Questions and Answers on a Minibinder for an Actinomycete DNA-Repair Methyltransferase

The target is methylated-DNA–protein-cysteine methyltransferase from Actinomycetes.

Target sequence: MTTRKLPDRGLTYRTVDSPVGSLTLAGVGGTLMRLEFDGQRRREPESPVRRVDEGAFPEAAAQLAAYFEGSLSHFRVDLHVAGTDFQQRVWAAVRSIPYGQTRSYAQIAEQIGSPGASRAVGSAVGRNPVPIIVPCHRVIGSSGVLTGYVGGVDRKKTLLAGERGWASRDPGVSRRPSSPPESRRPAAPAPH

Binder, the first parent sequence: MSVEEFVRRYGLSSSGEPPPEFDEEEKAILAKTLKWFLRREKNLPPGLREAIERYIERYDPERR

The predicted pose of the binder on its target:
Amino acid sequence: MTTRKLPDRGLTYRTVDSPVGSLTLAGVGGTLMRLEFDGQRRREPESPVRRVDEGAFPEAAAQLAAYFEGSLSHFRVDLHVAGTDFQQRVWAAVRSIPYGQTRSYAQIAEQIGSPGASRAVGSAVGRNPVPIIVPCHRVIGSSGVLTGYVGGVDRKKTLLAGERGWASRDPGVSRRPSSPPESRRPAAPAPH
Amino acid sequence: MSVEEFVRRYGLSSSGEPPPEFDEEEKAILAKTLKWFLRREKNLPPGLREAIERYIERYDPERR
């Protein structure tokens, strides 16, 4: 079993302003590993060493600004997210959800080859260490209900509404009906 | 940023009206985004800044 928590030593931290409040970025060697909302409940103990560098993660900071301006629909940020094999598959599927679209937990479960695992998918979605960039706000209940979000339901609504509104303003941004990228049958009966 | 590009991106009319398809929550969210935008952007044409400020005044639930 791989480690279930982020490295807690040597992290560099940066804050950026946003329409949804202050965002804290953290990582190592230019690789982003965490994004936290202001007031978000921490799942990990604070790092015993905290280095603040307001110039860190310049690509992530610039792309977050462009995202909130409505001029960026696809993040290209170097990420390292630690998690189990199942979590990694869930987060990869979440990253594939296009801007302005949503998927249900069941659709994610099917996409990763684990139909019927919707509850486990929900748990993995809630443990996403880099929200927004890994767009877990785009995963919703099958009835359309917003059942939870690491940054709170109000932020989830804000992100979804912004994507819906800004997508309609730029002709180059796709607003196709929510459908996953071409899904493929899992090639192997892989365990978690 | 040009006035034309701004109008396309945010959908404000020259009178500062939101896109007609926005509901009240979306109008409020746009106001929050425009406030954040004004904190970042220092070199807006005066007419554009005024239009943005009028929008915020009307639709920001936190503004007096």
């Amino acid at each position: 079993m791989t480690t279930r928590k982020l490295p807690d030593r040597g992290l560099t931290y940066r804050t950026v302003d946003s329409p949804v409040g202050s965002l804290t970025l953290a990582g190592v060697g230019g690789t982003l590993m965490r994004l936290e909302f202001d007031g978000q409940r921490r799942r990990e103990p604070e790092s015993p060493v905290r280095r603040v560098d307001e110039g860190a993660f310049p690509e992530a900071a610039a792309q977050l600004a462009a995202y909130f301006e409505g001029s960026l629909s696809h993040f290209r940020v170097d990420l390292h997210v630690a998690g189990t094999d199942f979590q990694q598959r869930v987060w990869a599927a979440v990253r594939s959800i296009p801007y302005g679209q949503t998927r249900s937990y069941a659709q994610i479960a099917e996409q990763i080859g684990s139909p019927g695992a919707s509850r486990a998918v929900g748990s993995a979605v809630g443990r996403n260490p880099v929200p927004i960039i890994v767009p877990c706000h785009r995963v919703i209940g099958s009835s359309g209900v917003l059942t939870g979000y690491v940054g709170g339901v109000d932020r989830k609504k804000t992100l979804l509404a912004g994507e819906r509104g800004w997508a309609s303003r730029d002709p180059g941004v796709s607003r196709r009906p929510s459908s996953p990228p071409e899904s493929r049958r899992p090639a192997a009966p892989a365990p978690h | 940023m040009s006035v034309e590009e701004f109008v396309r991106r945010y959908g404000l009319s020259s009178s500062g009206e939101p896109p007609p398809e926005f509901d009240e929550e979306e109008k409020a969210i746009l106001a929050k985004t425009l406030k954040w935008f004004l904190r970042r952007e220092k070199n807006l044409p005066p007419g554009l800044r005024e239009a943005i400020e009028r929008y915020i005044e009307r639709y920001d639930p936190e503004r007096r």

Every structure and every change in binding described here is computed by a model that scores predicted interfaces; none of it is measured.

Q: Trial 1. Quick sanity check on isoleucine in place of Val3: gain, loss, or wash?

A: Wash, by prediction; the parent sequence stays as it is. Val3 sits in the binder's first helix and has no steady contact with the target, and neither does isoleucine. The modelled pose shifts a little: binder Ile29 loses its contact with target Trp166, and binder Thr33 loses target Pro19. Swapping one greasy side chain for a slightly larger one away from the interface probably changes little.

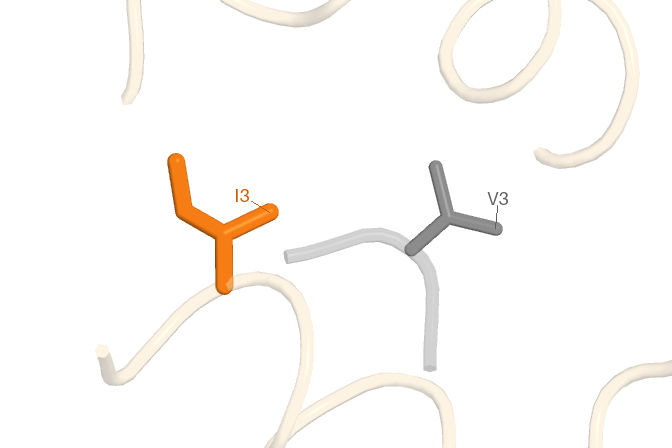
Isoleucine in place of Val3, with the old side chain in gray and the new one in orange; no target residue is close enough to be drawn. Here and below, any dashes link polar atoms that lie close in one sampled model; the discussion ignores those that don't recur across predictions.

Q: Trial 2. Classify the variant with tyrosine in place of Pro19 as affinity-enhancing, affinity-reducing, or neutral toward the target.

A: Affinity-reducing, by prediction, and plainly so; the substitution is dropped. Pro19 lies in the loop between the binder's two helices, where it rests against target Arg169. With tyrosine the model no longer settles on a reliable pose, so no new contacts can be read. Tyrosine is much bulkier than proline, which may be what disturbs this spot.

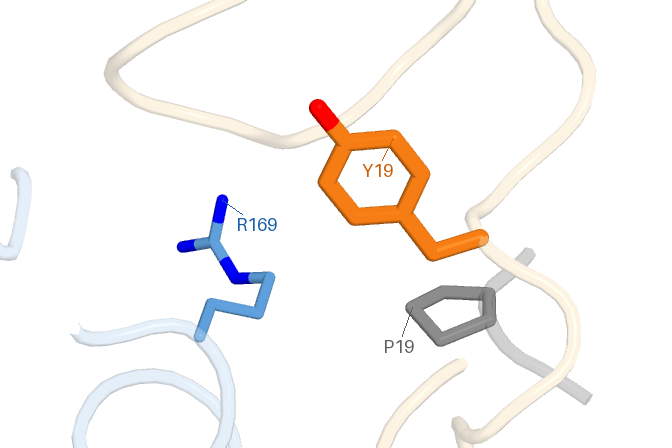
Tyrosine in place of Pro19, shown with target Arg169.

Q: Trial 3. Does the set of phenylalanine in place of Tyr10, arginine in place of Glu26 and aspartate in place of Ile29 make this binder stickier to the target?

A: No, it is predicted to be far less sticky, and the parent sequence stands. In the parent, the Tyr10 side chain hydrogen-bonds to the backbone of target Glu69 and lies against Trp166. On the second helix, Glu26 forms a salt bridge with target Arg164, and Ile29 touches Thr158 and Trp166. The variant has no dependable pose. Arginine at 26 would set positive charge against positive charge, a likely contributor, but the three edits can't be separated.

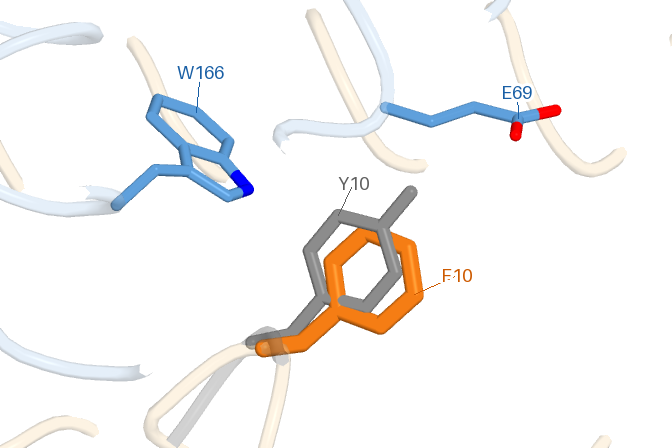
Phenylalanine in place of Tyr10, laid onto the earlier pose, with target Glu69 and Trp166.

Q: Trial 4. Tell me plainly whether tyrosine in place of Phe22, lysine in place of Trp36 and leucine in place of Phe37 together help or harm the binder's binding.

A: They harm it, by a large predicted margin, and none is kept. Phe22, in the loop, and Phe37, on the second helix, have no steady target contact in this parent. Trp36 has many: its side chain hydrogen-bonds to the backbone of target Asp17 and nestles among Ser18, Pro19, Ala65, Phe68 and Glu69. Lysine lacks the broad aromatic surface for that, so its loss is a reasonable suspect, though not an isolated one. The variant's own contacts can't be trusted.

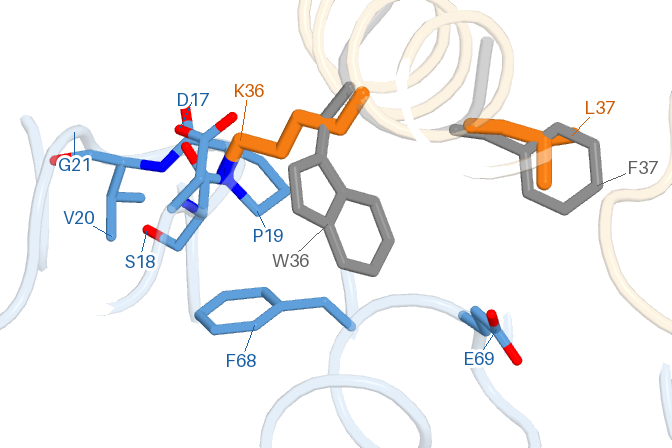
Lysine in place of Trp36 and leucine in place of Phe37, laid onto the earlier pose, with target Asp17, Ser18, Pro19, Val20, Gly21, Phe68 and Glu69.

Q: Trial 5. True or false: the variant with alanine in place of Glu4, proline in place of Ser14 and valine in place of Ile29 binds the target less tightly than the parent sequence does.

A: False; it is predicted to bind far more tightly, and all three substitutions carry forward. Residues 4 and 14 touch nothing on the target before or after. Valine at 29 keeps Thr158 and trades Trp166 for Ala161. Elsewhere, binder Asp23 and Glu25 gain salt bridges with target Arg164, and the Arg39 side chain gains a hydrogen bond to the backbone of Ser18; Glu25 leaves Lys157 and Thr33 leaves Pro19. The added charge pairing probably helps, but credit can't be divided among the three edits.

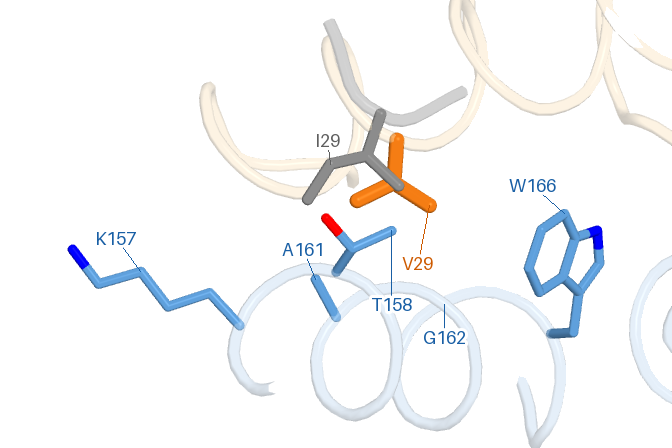
Valine in place of Ile29, with target Lys157, Thr158, Ala161, Gly162 and Trp166.

Q: Trial 6. Quick sanity check on aspartate in place of Glu21, arginine in place of Glu25 and phenylalanine in place of Arg39: gain, loss, or wash?

A: Loss, and a large one by prediction; the parent sequence is unchanged. There, Glu21 pairs with target Arg169, Glu25 pairs with target Arg164, and Arg39 pairs with target Asp17 while also bonding to the backbone of Ser18. The model can't place the variant reliably. Arginine at 25 would repel Arg164 instead of attracting it, which plausibly hurts, though the other two edits may share the blame.

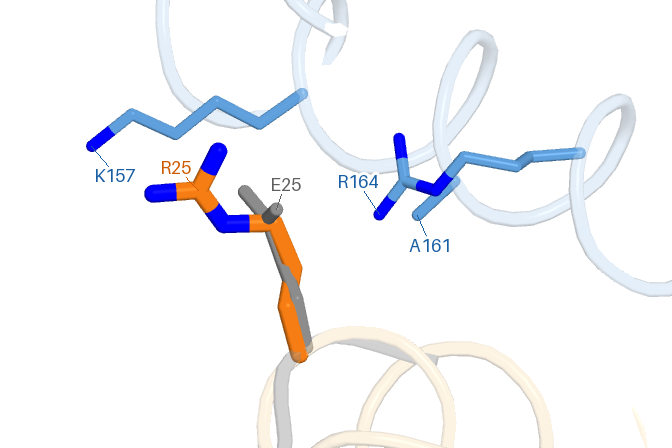
Arginine in place of Glu25, laid onto the earlier pose, with target Lys157, Ala161 and Arg164.

Q: Trial 7. Classify the variant with serine in place of Asp23, glutamine in place of Lys32 and lysine in place of Arg39 as affinity-enhancing, affinity-reducing, or neutral toward the target.

A: Affinity-reducing, strongly so in the model, and set aside. Asp23 holds a salt bridge with target Arg164. Lys32 only grazes Pro19 and Thr158. Arg39 pairs with target Asp17 and bonds to the backbone of Ser18. No trustworthy pose emerges for the variant. Serine carries no charge to offer Arg164, a likely cost; lysine at 39 keeps the positive charge, so its share is unclear.

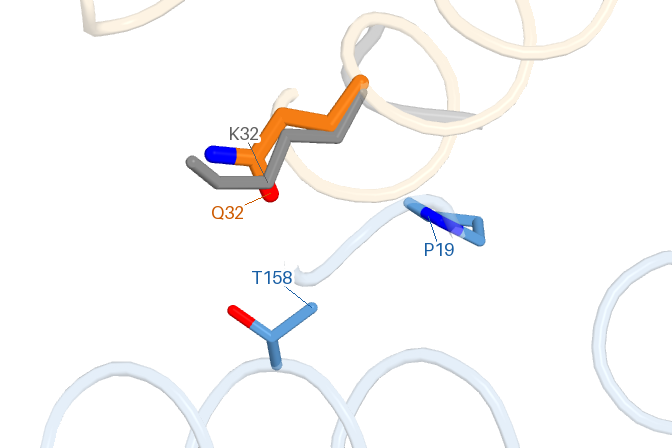
Glutamine in place of Lys32, laid onto the earlier pose, with target Pro19 and Thr158.

Q: Trial 8. Does phenylalanine in place of Arg9 make this binder stickier to the target?

A: No, it is predicted to be far less sticky, and Arg9 stays. This first-helix arginine makes a salt bridge with target Glu69. Phenylalanine has no charge with which to replace it, the likeliest reason for the drop. As the only edit, it bears the whole predicted loss, although the variant's pose is too uncertain to show what replaces the old contact.

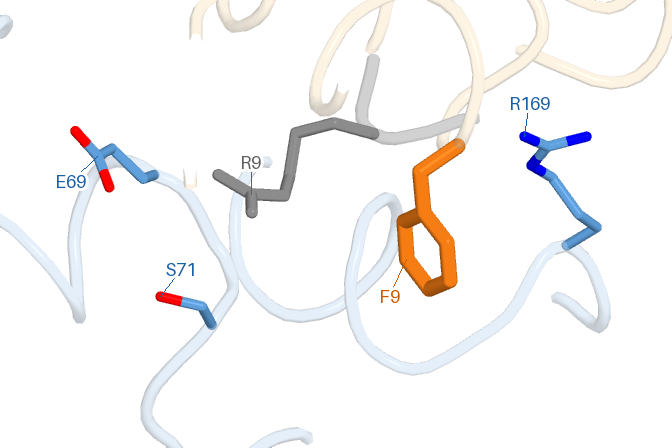
Phenylalanine in place of Arg9, laid onto the earlier pose, with target Glu69, Ser71 and Arg169.

Q: Trial 9. Tell me plainly whether glutamine in place of Phe22, tryptophan in place of Glu25 and threonine in place of Glu26 together help or harm the binder's binding.

A: They harm it, again by a large predicted margin, and the parent sequence holds. This time the new contacts are readable. Phe22 had rested on target Gly165; the glutamine side chain instead bonds to the backbone of Trp166. Tryptophan at 25 covers Lys157, Thr158 and Ala161, and threonine at 26 touches Trp166. But both glutamates' salt bridges with target Arg164 are gone, and so is Asp23's. Leaving that arginine without an acidic partner probably outweighs the new contacts.

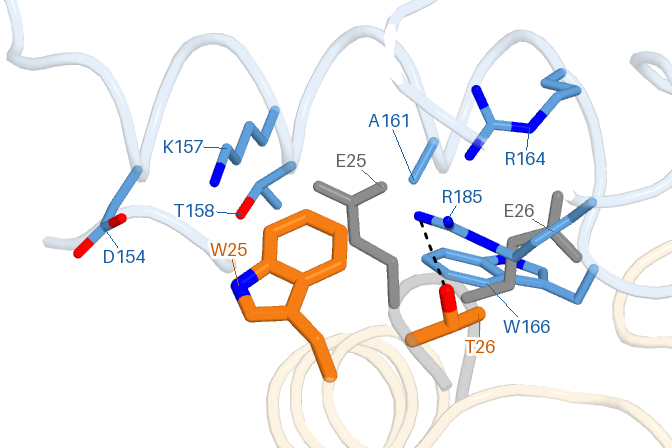
Tryptophan in place of Glu25 and threonine in place of Glu26, with target Asp154, Lys157, Thr158, Ala161, Arg164, Trp166 and Arg185.

Q: Trial 10. True or false: the variant with methionine in place of Leu38 and aspartate in place of Glu41 binds the target less tightly than the parent sequence does.

A: False; it is predicted to bind more tightly, by a clear step, and both substitutions carry forward. Leu38 is near the end of the second helix and Glu41 in the loop just after it. Neither position touches the target before or after, and both changes are chemically mild. The contacts don't explain the gain, nor can it be assigned to one edit.

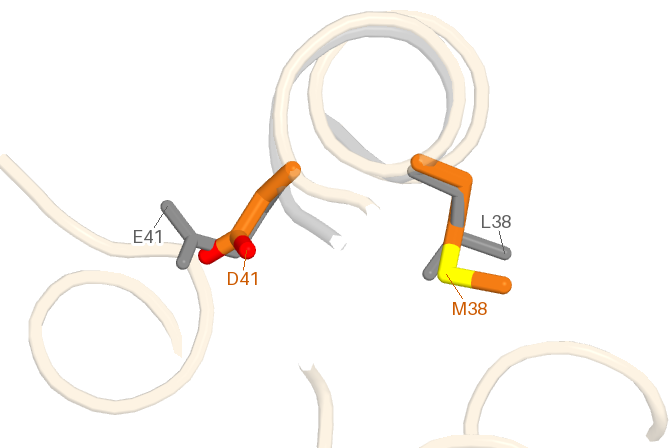
Methionine in place of Leu38 and aspartate in place of Glu41; no target residue is close enough to be drawn.

Q: Trial 11. Quick sanity check on proline in place of Leu12: gain, loss, or wash?

A: Gain, a plain one by prediction, and proline joins the parent sequence. Residue 12 is in the loop after the first helix and has no steady target contact either way. Elsewhere, binder Met1 now reaches target Ser71 and Thr33 regains Pro19. Proline makes a backbone less flexible, which may suit this loop, but the contacts alone don't prove it.

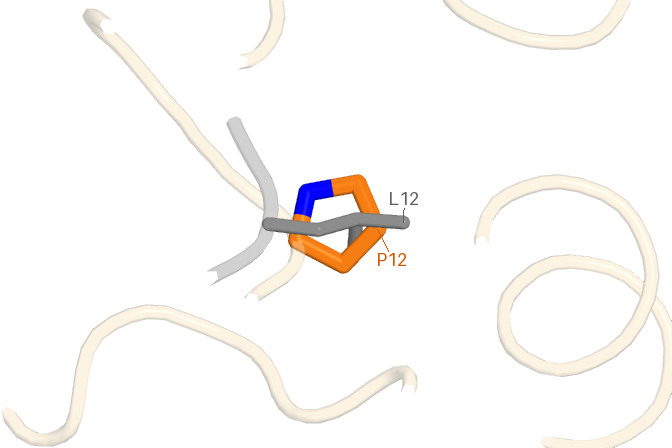
Proline in place of Leu12; no target residue is close enough to be drawn.

Q: Trial 12. Classify the variant with tyrosine in place of Met1 and leucine in place of Glu21 as affinity-enhancing, affinity-reducing, or neutral toward the target.

A: Affinity-reducing, by a wide predicted margin; neither edit is kept. Met1's backbone hydrogen-bonds to target Glu69, while its side chain region lies against Glu69 and Ser71. Glu21 makes a salt bridge with target Arg169. The variant can't be positioned with confidence. Leucine is uncharged and can't answer Arg169, a probable part of the loss, but tyrosine's part remains unknown.

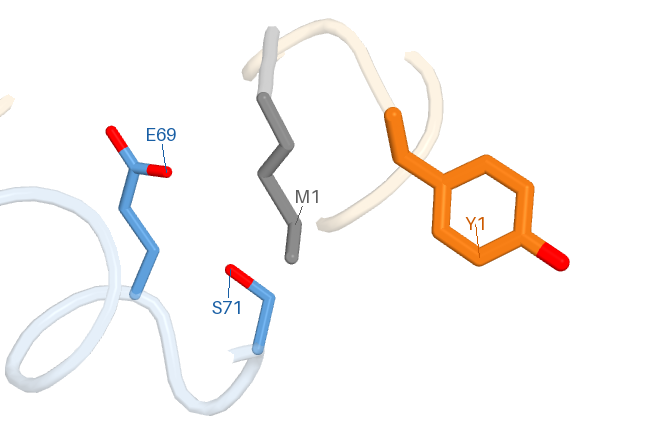
Tyrosine in place of Met1, laid onto the earlier pose, with target Glu69 and Ser71.

Q: Trial 13. Does histidine in place of Phe6 make this binder stickier to the target?

A: No, it is predicted to be far less sticky, and Phe6 remains. This first-helix residue sits against target Glu69 and Trp166. Histidine is also aromatic but more polar, so it is probably a poorer neighbor for Trp166. The edit stands alone, so the predicted loss belongs to it, even though the new pose is unreliable.

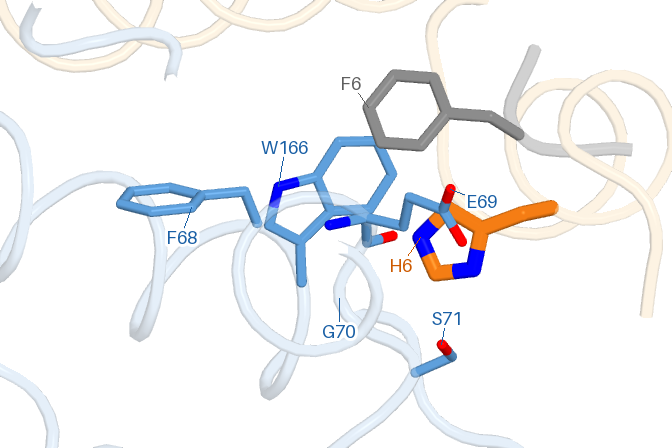
Histidine in place of Phe6, with target Phe68, Glu69, Gly70, Ser71 and Trp166.

Q: Trial 14. Tell me plainly whether tryptophan in place of Tyr10, leucine in place of Phe22 and glutamine in place of Glu25 together help or harm the binder's binding.

A: They harm it greatly, the model predicts, and all three are dropped. In this parent, the Tyr10 side chain bonds to the backbone of target Gly70 and touches Trp166, Arg169 and Asp170. Phe22 lies over Gly165, Trp166 and Arg169, and Glu25 pairs with Arg164. The variant yields no firm pose. Glutamine's missing charge likely weakens the hold on Arg164, but the edits can't be told apart.

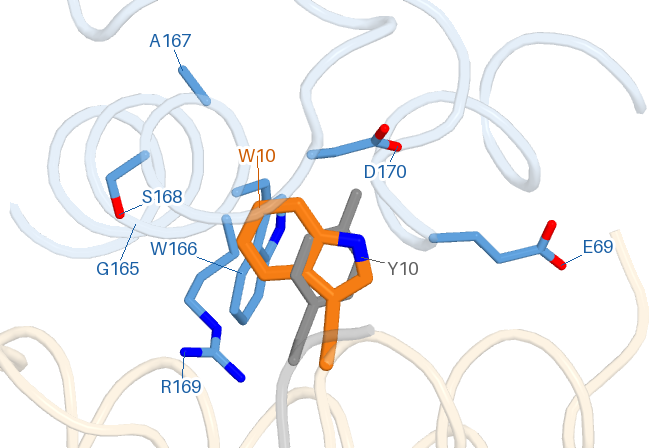
Tryptophan in place of Tyr10, laid onto the earlier pose, with target Glu69, Gly165, Trp166, Ala167, Ser168, Arg169 and Asp170.

Q: Trial 15. True or false: the variant with tyrosine in place of Phe6, methionine in place of Phe37 and leucine in place of Arg40 binds the target less tightly than the parent sequence does.

A: True, it is predicted to bind far less tightly, and the parent sequence is kept. Phe6 contacts target Glu69 and Trp166, Phe37 now leans on Glu69, and Arg40 forms a salt bridge with that same glutamate. The variant's placement is too doubtful to interpret. Leucine can't pair with Glu69's charge, a likely cost, with the other two edits possibly adding to it.

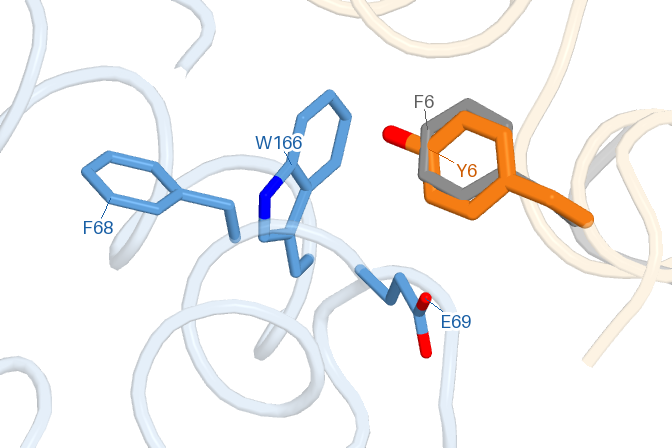
Tyrosine in place of Phe6, laid onto the earlier pose, with target Phe68, Glu69 and Trp166.

Q: Trial 16. Quick sanity check on tyrosine in place of Met1 together with leucine in place of Phe6: gain, loss, or wash?

A: Loss, and a large one by prediction; neither substitution is adopted. Met1 holds target Glu69 through its backbone and also touches Ser71, while Phe6 sits against Glu69 and Trp166. Again no reliable pose results. Leucine is greasy but not aromatic, so it may cover Trp166 less well; how much tyrosine at position 1 matters is unresolved.

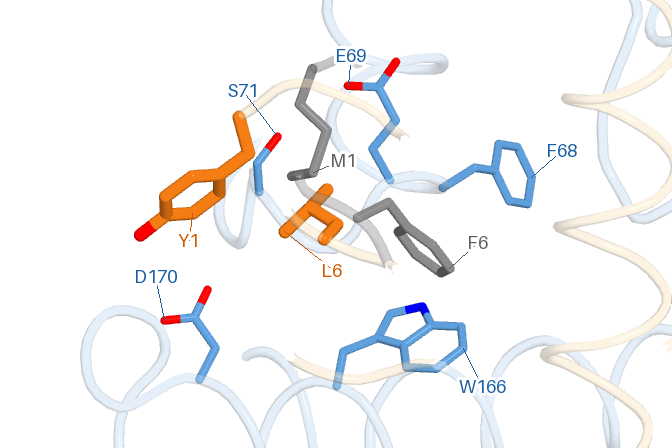
Tyrosine in place of Met1 and leucine in place of Phe6, laid onto the earlier pose, with target Phe68, Glu69, Ser71, Trp166 and Asp170.

Q: Which design is the overall best, and what does it carry?

A: It is the parent sequence left by trial 11, predicted to bind far better than the starting one. It combines alanine at 4, proline at 12 and 14, valine at 29, methionine at 38 and aspartate at 41.

Best design: MSVAEFVRRYGPSPSGEPPPEFDEEEKAVLAKTLKWFMRRDKNLPPGLREAIERYIERYDPERR

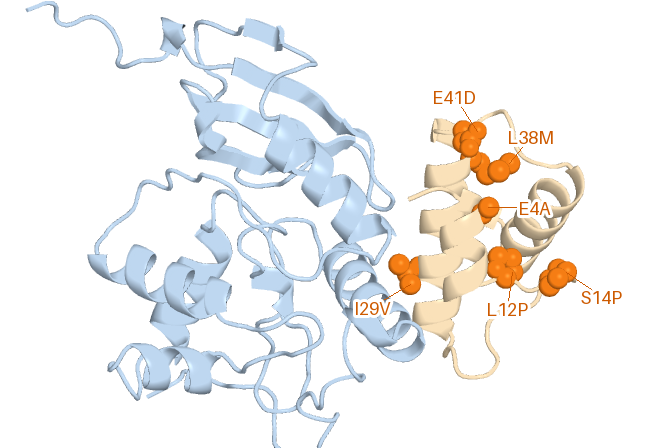
The whole final complex, with the target in pale blue, the binder in pale orange and the side chains that differ from the start as orange spheres.

Q: What does this target want from a binder?

A: The predictions favor matching its charges and covering its tryptophan. Target Arg164 calls for acidic side chains, supplied by binder Asp23, Glu25 and Glu26, and target Arg169 for Glu21. Every set that removed or reversed charge at 23, 25 or 26 is predicted to lose badly, though always alongside other edits. Target Asp17 and Glu69 favor positive partners, Arg39 and Arg40. Arg9, which pairs with Asp170 in the final model, has the clearest support, since its replacement was tested alone.

Around target Trp166, Phe6 looks best left as phenylalanine: histidine alone fails in the model, and tyrosine and leucine fail in company. Tyr10 and Phe22 also seem worth keeping, with less certainty. Trp36 fills the area around Asp17, Pro19 and Phe68, where a broad aromatic side chain appears to fit. Position 29 accepts a small greasy residue such as valine, while aspartate there appears only in a losing set.

Pro19 is best kept, and proline at 12 is favored on its own evidence. Gains can also come from positions that never touch the target, for reasons the contacts don't show. What to avoid, on these predictions, is positive charge facing Arg164, uncharged side chains where a salt bridge stands, and bulk at position 19.